A lysine projected from a loop of nicotinate-nucleotide adenylyltransferase from Flavobacteriaceae, at one side of a site that also offered acidic side chains and an exposed β-strand. The binder in this case was a nanobody of 114 residues. All structures and effects were derived by computation, and none by experiment.

The target, which may be one domain of the enzyme, had the sequence: MKKSLICLALIGFINFSFSQIHQNNFDNYQLATVVINSPNYSYLQKVQDINTPVRVKKLENEVARYDIKTDPIYDLGFEENYKVIFEETKSKIVVTYDKHGSILTSFEKFEDVRLPKEVYASIANNYPGWAIVNDTYLVKYYQDKEKVHKIYKIEIAKDGTSKNLRINANGLLK

The starting nanobody had the sequence: DVQLQESGGGLVQAGGSLRLSCAASGSIRSLSNPGWWRQAPGKEREFVARIFDDGWTSLADSVKGRFTISIDSAENTLALQMNRLKPEDTAVYYCFAKGFGEYWGQGTQVTVSS

In silico complex, binder last:
């Protein structure tokens, strides 16, 4: 996977080559202008914040600019929504687009990401001597909801014992 | 599938040092949660250290200050530098990482004599 993107509902493993093909030498100023006027700019404004790691932003940006109408799976007579999977080794976003290319939902999973300072502090204070073994950052976006759900699932361990925690970006245990 | 293979284990006197190395058949930086675990005779496998995508590290409390974990991207290896070794560090050490499944090495024996 060299950052493979999966772009079709039935079978669609687009390997690392997709990212090299679909990205690339486009003028960032031009892209920023287009994105501001796009329905999917609101997706980016809701899912990205000051704590969002670069790897997460990069894939979310690809989701926002993806044009389902240019995908070979697009069927002009199709009235259903389109489910597209963007998958890399440590990152996965499952997106539902409407037939006009607007993002209706996004379910995002990122492993091995930098945690917010508040999350580190919460673990250090509530679980002194426990080590962080695994971390997964989860995002749920719904176009028709104001709030984006963001949670960190973290495995901690001490002396052969482990616990699984759910902590939001402010360090609040759930 | 990614294959992981450890090297660098052996017998060392208490207070000594060893450096473990883990070679990966695929890019180790593309894998999730690369790290080291260990299992002493009669005990459960326990976490030792992992390194985050951004270079931050997490270590078991029992090895903090003595062990250092790192990735050499040019050699595509995960390393564990173990200093001031104690008899209680005696264990089989396993390299670990995640991709589409969990990948473990076969293990390397570390024995610390008093």
């Amino acid at each position: 996977m060299k950052k493979s993107l999966i772009c079709l509902a039935l079978i669609g493993f687009i390997n690392f080559s997709f990212s090299q093909i679909h990205q690339n030498n486009f003028d960032n100023y031009q892209l920023a202008t287009v994105v501001i006027n796009s329905p999917n700019y609101s997706y980016l404004q809701k899912v990205q914040d000051i704590n969002t790691p670069v790897r997460v932003k990069k894939l979310e940006n690809e989701v926002a600019r993806y044009d389902i109408k240019t995908d070979p799976i697009y069927d002009l007579g199709f009235e259903e929504n389109y489910k597209v999977i963007f998958e890399e080794t440590k990152s996965k976003i499952v997106v539902t687009y409407d037939k006009h290319g607007s993002i209706l939902t996004s379910f995002e999973k990122f492993e091995d990401v930098r945690l917010p300072k508040e999350v580190y502090a919460s673990i250090a204070n509530n679980y002194p001597g426990w080590a962080i073994v695994n971390d997964t950052y989860l995002v749920k976006y719904y176009q028709d909801k104001e709030k984006v759900h963001k949670i960190y699932k973290i495995e901690i361990a001490k002396d052969g014992t482990s616990k699984n925690l759910r902590i939001n970006a402010n360090g609040l245990l759930k | 599938d990614v294959q992981l293979q450890e090297s660098g284990g052996g017998l060392v006197q208490a207070g000594g040092s060893l450096r473990l190395s883990c070679a990966a058949s695929g890019s180790i930086r593309s894998l999730s949660n690369p790290g080291w675990w260990r299992q002493a005779p009669g005990k459960e496998r326990e976490f030792v250290a992992r390194i985050f995508d951004d270079g931050w590290t997490s270590l078991a409390d029992s090895v903090k200050g003595r062990f250092t974990i790192s990735i050499d991207s040019a050699e595509n290896t995960l390393a564990l530098q173990m200093n001031r070794l104690k008899p209680e560090d005696t264990a089989v050490y396993y390299c670990f990482a995640k991709g589409f499944g969990e990948y473990w090495g076969q293990g390397t024996q570390v024995t610390v004599s008093s």

Residues are numbered sequentially along each chain, without an antibody scheme. In the starting model, the nanobody's CDR1 lay against target Lys90, Glu111 and Asp112, while CDR2 and the framework covered the strand from Ala131 to Asp135. Every substitution was made in the nanobody, and each candidate was compared with the template, meaning the best design up to that point.

The first candidate, Ser30Glu, altered a CDR1 serine that only grazed target Thr89 and Lys90. Our calculations indicated that it was roughly neutral toward complex formation, and the template stayed. The glutamate remained just as peripheral, forming no salt bridge with Lys90, and nanobody Asn33 lost its backbone hydrogen bond to target Asp112.

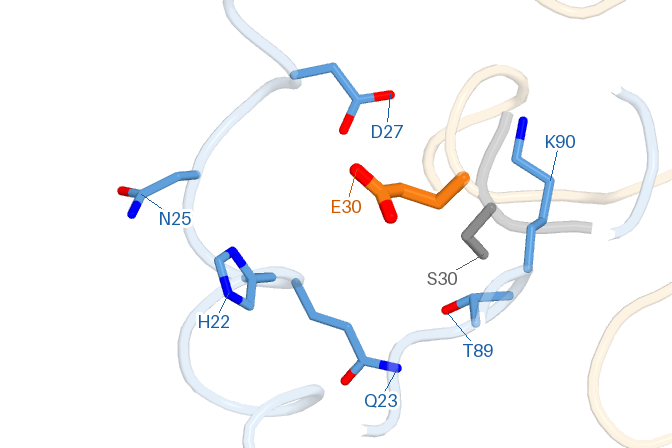
Ser30Glu is shown near target Thr89 and Lys90, with the old side chain in gray, the new one in orange and target residues in blue. Throughout, dashed lines are the polar contacts of just the one model drawn; the description keeps to bonds found in a majority of the models.

Leu31Arg replaced the next CDR1 residue, which made a backbone hydrogen bond to target Lys90. The model expected binding to fall steeply, and the substitution was dropped. No reliable complex emerged. Arginine could in principle make the same backbone bond, so the contacts did not explain the loss.

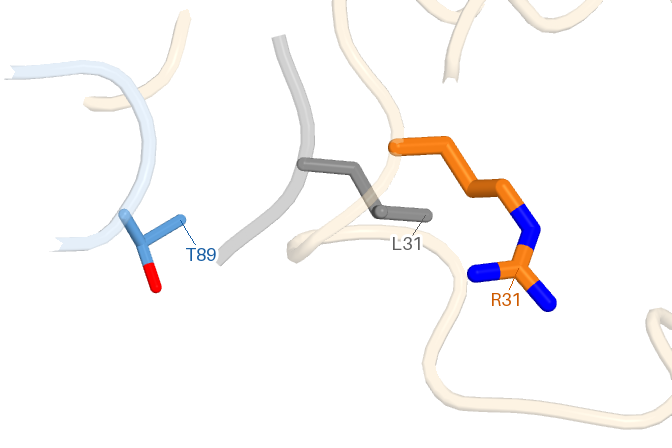
Leu31Arg is shown with target Thr89.

Ser32Glu changed a CDR1 serine that rested against target Lys90 and hydrogen-bonded to Glu111. Predicted binding was greatly weakened relative to the template, which was retained. The candidate could not be placed with confidence, perhaps because a longer, negative side chain was crowded against the target's acidic Glu111 and Asp112.

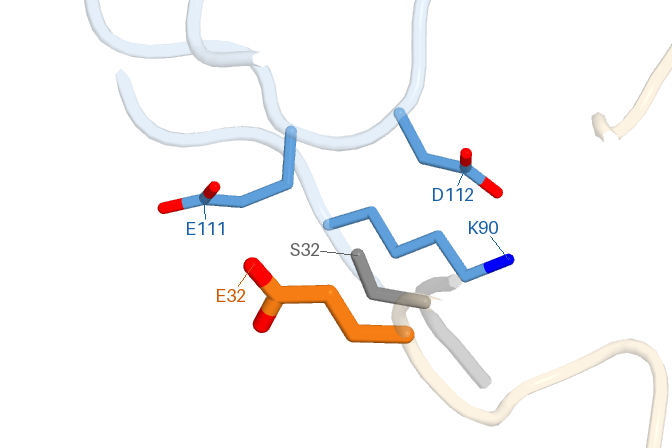
Ser32Glu is shown with target Lys90, Glu111 and Asp112.

Pro34Lys exchanged a CDR1 proline that lay at the fringe of target Asp112. Set against the template, this candidate was predicted to bind much more weakly and was discarded. Its position on the target was uncertain. Proline restricts the backbone, and its removal may have cost the loop its shape, whatever attraction the lysine offered.

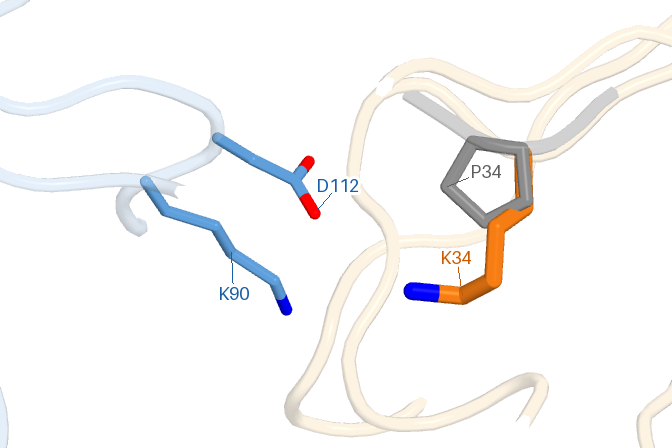
Pro34Lys is shown with target Lys90 and Asp112.

Ser32Asp returned to the serine between target Lys90 and Glu111. The substitution sharply weakened the modelled interaction and was not kept. Again no dependable binding geometry was found, suggesting that even the shorter carboxylate was too large or too close in charge to Glu111.

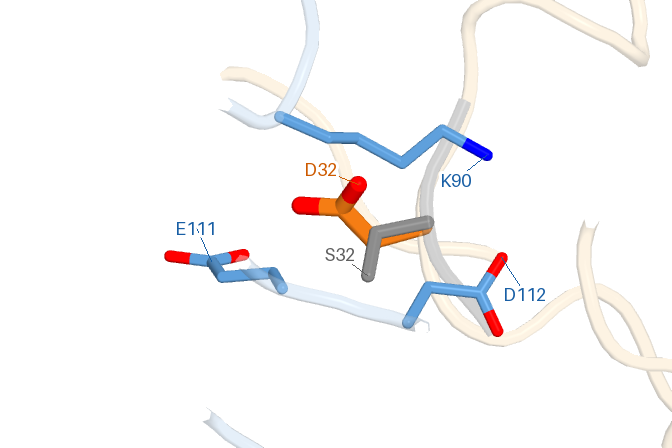
Ser32Asp is shown with target Lys90, Glu111 and Asp112.

Arg50Trp replaced a CDR2 arginine that formed salt bridges with target Asp112 and Asp135, lay against Val133 and hydrogen-bonded to its backbone. The candidate was computed to bind far worse, leaving the template in place. It had no credible docking arrangement. A rigid, neutral indole could not pair with the aspartates and may also have fitted poorly.

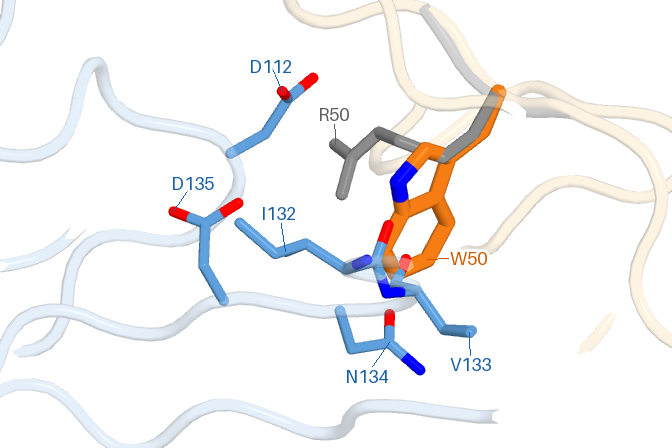
Arg50Trp, laid onto the template's pose, is shown with target Asp112, Val133 and Asp135.

Ser32Arg put a positive charge in place of the serine that bonded to target Glu111. Our calculations indicated that it strongly disfavored complex formation, and it was set aside. The model settled on no trustworthy complex. Since both charges had now fared badly here, bulk seemed the shared problem, although repulsion from Lys90 may have contributed.

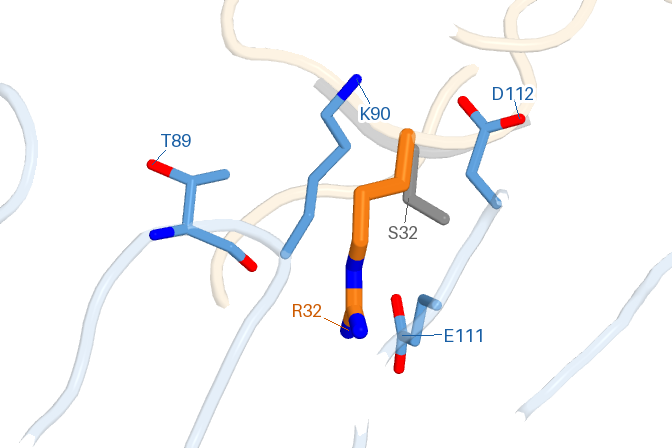
Ser32Arg, laid onto the template's pose, is shown with target Lys90, Glu111 and Asp112.

Ser58Asp altered a CDR2 serine that sat against target Ile132 and hydrogen-bonded to its backbone. The model expected a large drop in binding, so the serine stayed. The candidate's placement was unreliable. A hydroxyl can both donate and accept hydrogen bonds, whereas a carboxylate only accepts them and is costly to bury, which probably suited this strand poorly.

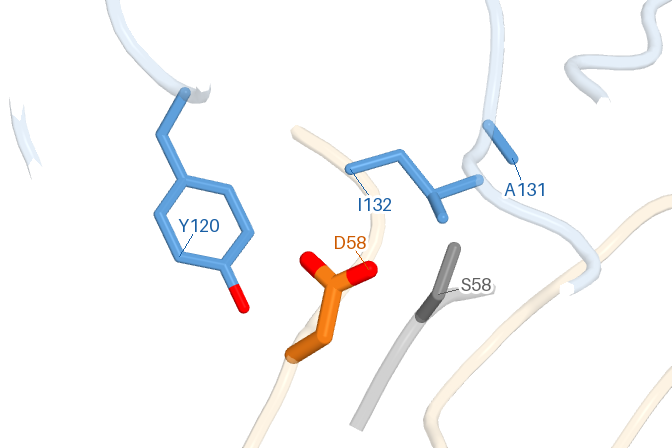
Ser58Asp is shown with target Tyr120, Ala131 and Ile132.

Ser30Asp revisited the serine at the margin of target Thr89 and Lys90. Predicted binding was essentially unchanged, and so was the template. The aspartate brushed only Thr89. Like glutamate before it, it apparently lay too far out to gain from the lysine.

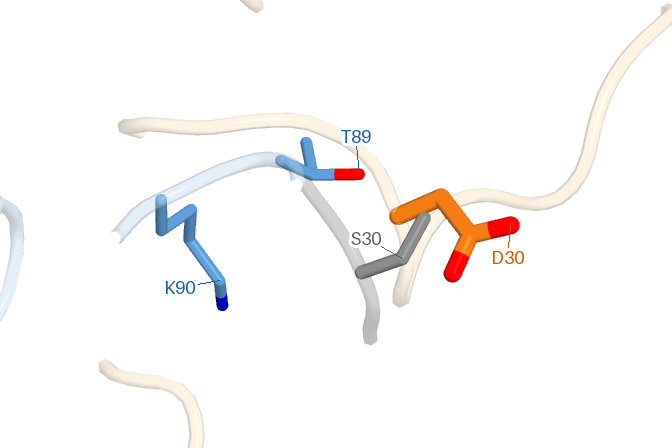
Ser30Asp is shown with target Thr89 and Lys90.

Ser32Val exchanged the serine touching target Lys90 and Glu111 for a branched hydrocarbon. This candidate was predicted to bind much more weakly than the template and was not adopted. The valine contacted both target residues but lacked the hydrogen bond. Even an uncharged side chain of modest size seemed to be more than the space comfortably allowed.

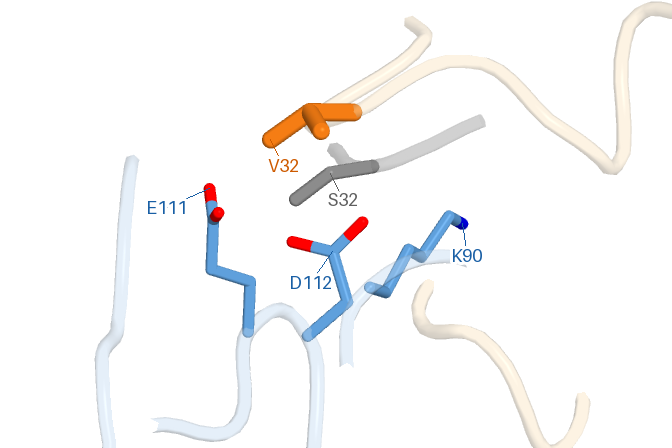
Ser32Val is shown with target Lys90, Glu111 and Asp112.

Arg50Pro removed the arginine that spanned target Asp112, Val133 and Asp135. It severely weakened the computed interaction, and the template stood. No convincing complex was obtained. Proline had neither the charge nor the reach to meet the aspartates, and it may also have distorted the nanobody's backbone.

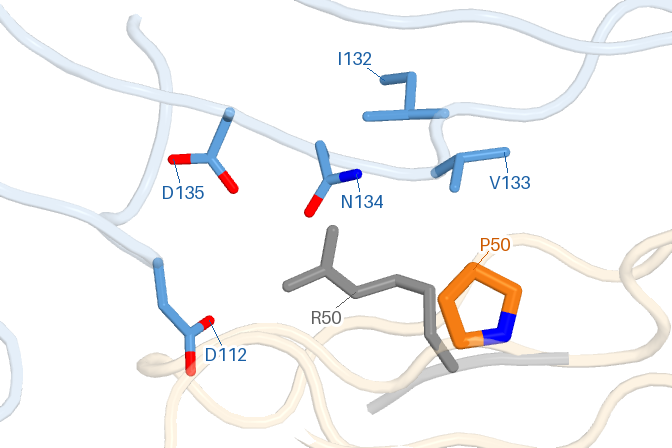
Arg50Pro, laid onto the template's pose, is shown with target Asp112, Val133 and Asp135.

Arg50Lys offered the same target aspartates and Val133 an amine in place of the guanidinium group. The candidate was predicted to bind better and became the template. Lysine kept the salt bridge to Asp112 and the contact with Val133, but gave up Asp135 and the backbone hydrogen bond. Elsewhere, nanobody Asp53 came to rest against target Arg55. A flexible cation reaching Asp112 thus appeared to be what mattered, and the slimmer one may have let CDR2 settle more favorably.

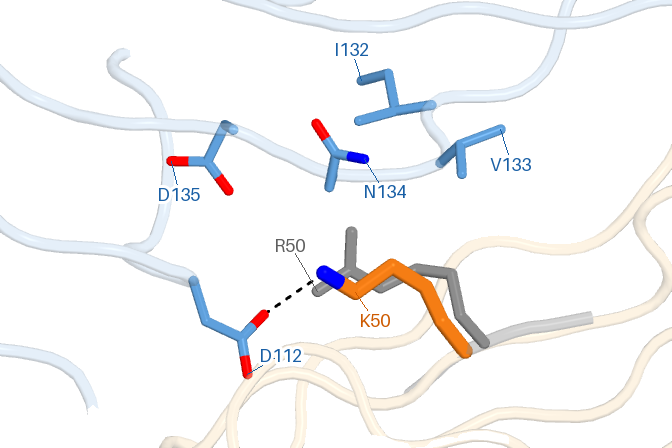
Arg50Lys is shown with target Asp112, Val133 and Asp135.

Ser32Ala, made on the Lys50 template, removed the hydroxyl from a serine that now lay against both target Lys90 and Glu111 and still hydrogen-bonded to the latter. Our calculations indicated that it favored complex formation, and it was carried forward. Alanine touched only Lys90. Phe100 of CDR3 gained contacts with target Glu87 and Glu88, while nanobody Asp53 lost its packing against Arg55. The hydrogen bond was evidently dispensable. Every larger replacement had fared badly, so small size probably let the loops approach the target closely.

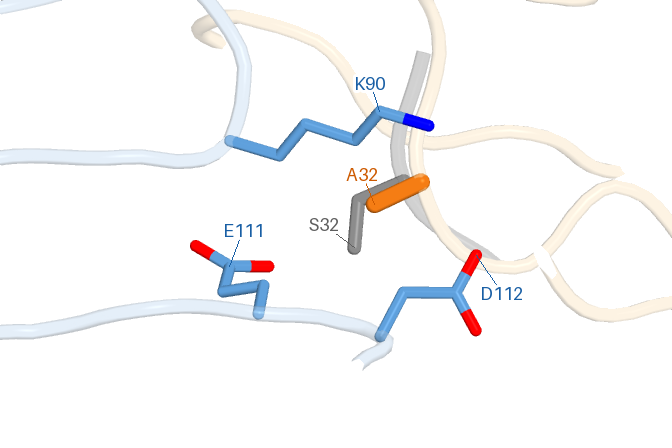
Ser32Ala is shown with target Lys90, Glu111 and Asp112.

Lys98Leu replaced a CDR3 lysine that lay along target Glu111 and formed a salt bridge with it. The model expected binding to fall markedly, and the lysine was retained. The complex could no longer be modelled with confidence. Leucine supplied hydrocarbon without charge, and likely left Glu111 short of a partner.

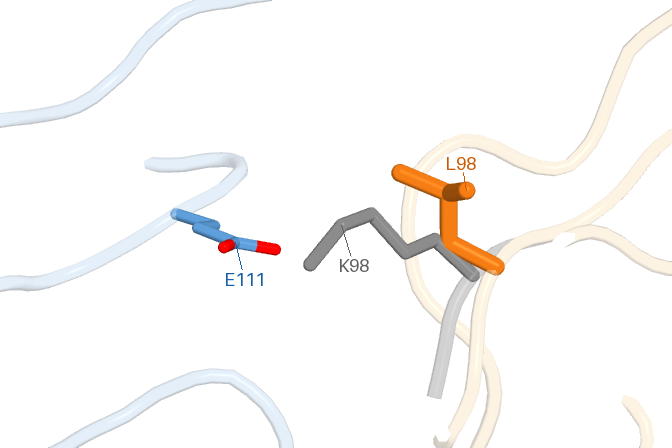
Lys98Leu is shown with target Glu111.

Trp56Tyr changed a CDR2 tryptophan that leaned on target Tyr120. Predicted binding was about level with the template, which kept its tryptophan. The tyrosine touched both Tyr120 and Arg114, suggesting that either aromatic ring could cover this patch.

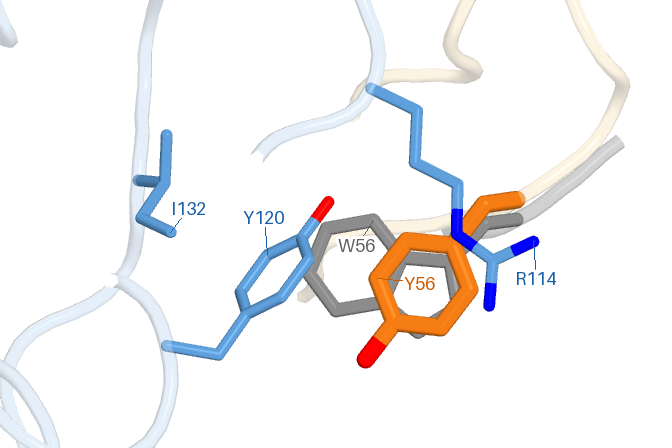
Trp56Tyr is shown with target Arg114, Tyr120 and Ile132.

Asp53Glu lengthened a CDR2 aspartate that formed salt bridges with target Arg55 and Lys90. The candidate was predicted to bind more tightly and became the template. Glutamate preserved these bridges and also packed against Arg55. The extra methylene probably gave the carboxylate an easier reach to its basic partners.

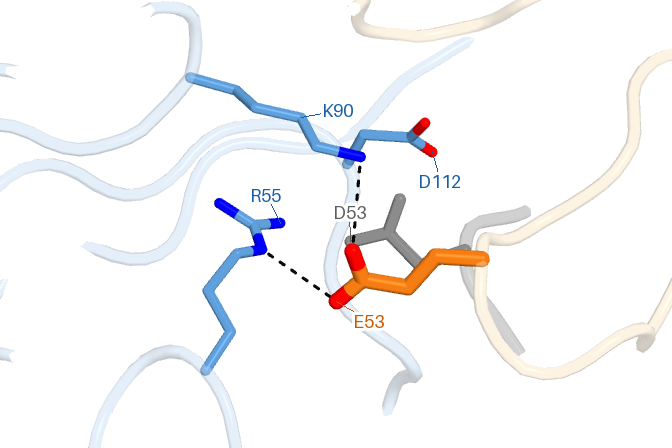
Asp53Glu is shown with target Arg55, Lys90 and Asp112.

Arg29Leu replaced a CDR1 arginine whose backbone hydrogen-bonded to target Lys90. It left the modelled interaction much as it was and was not taken up. Leucine made the same bond, consistent with a position that engaged the target through its main chain.

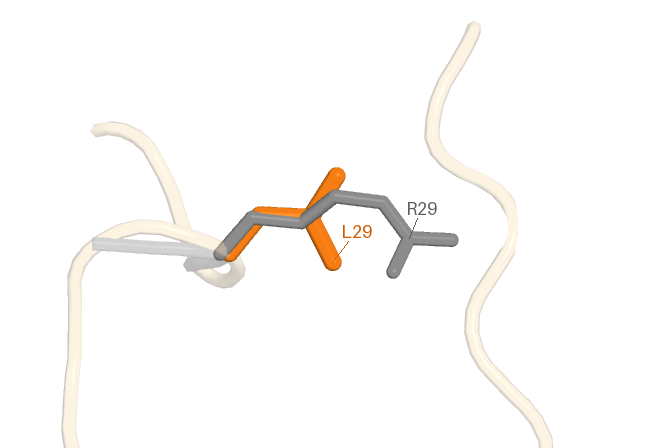
Arg29Leu is shown with no target residue close enough to be drawn.

The best design overall was Ser32Ala+Arg50Lys+Asp53Glu. It was predicted to bind far better than the starting nanobody, with a confidently modelled interface.

Its sequence was: DVQLQESGGGLVQAGGSLRLSCAASGSIRSLANPGWWRQAPGKEREFVAKIFEDGWTSLADSVKGRFTISIDSAENTLALQMNRLKPEDTAVYYCFAKGFGEYWGQGTQVTVSS

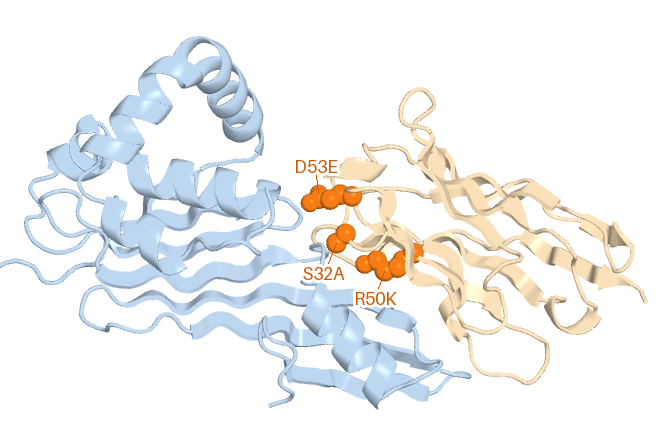
The whole final complex is shown with the target in pale blue, the nanobody in pale orange and the side chains that differ from the start as orange spheres.

Taken together, the predictions favored a binder that answered the target's charges with side chains of suitable length. On the nanobody, this meant lysine at 50 for target Asp112, lysine at 98 for Glu111, and glutamate at 53 for Arg55 and Lys90. Position 32, beside Lys90, called for a very small residue, preferably alanine, and position 58 favored serine over aspartate against the Ile132 backbone. The model also placed nanobody Trp37 and Phe47 on target Val133, Asp54 against Arg114, and Phe100 on Glu87 to Thr89, though none of these was varied.

Nanobody positions 29, 30 and 56 tolerated the substitutions tried, without clear gain. The changes to avoid, according to the predictions, were anything larger than serine at 32, loss of the positive charge at 50 or 98, a carboxylate at 58, and long basic side chains in place of Leu31 or Pro34.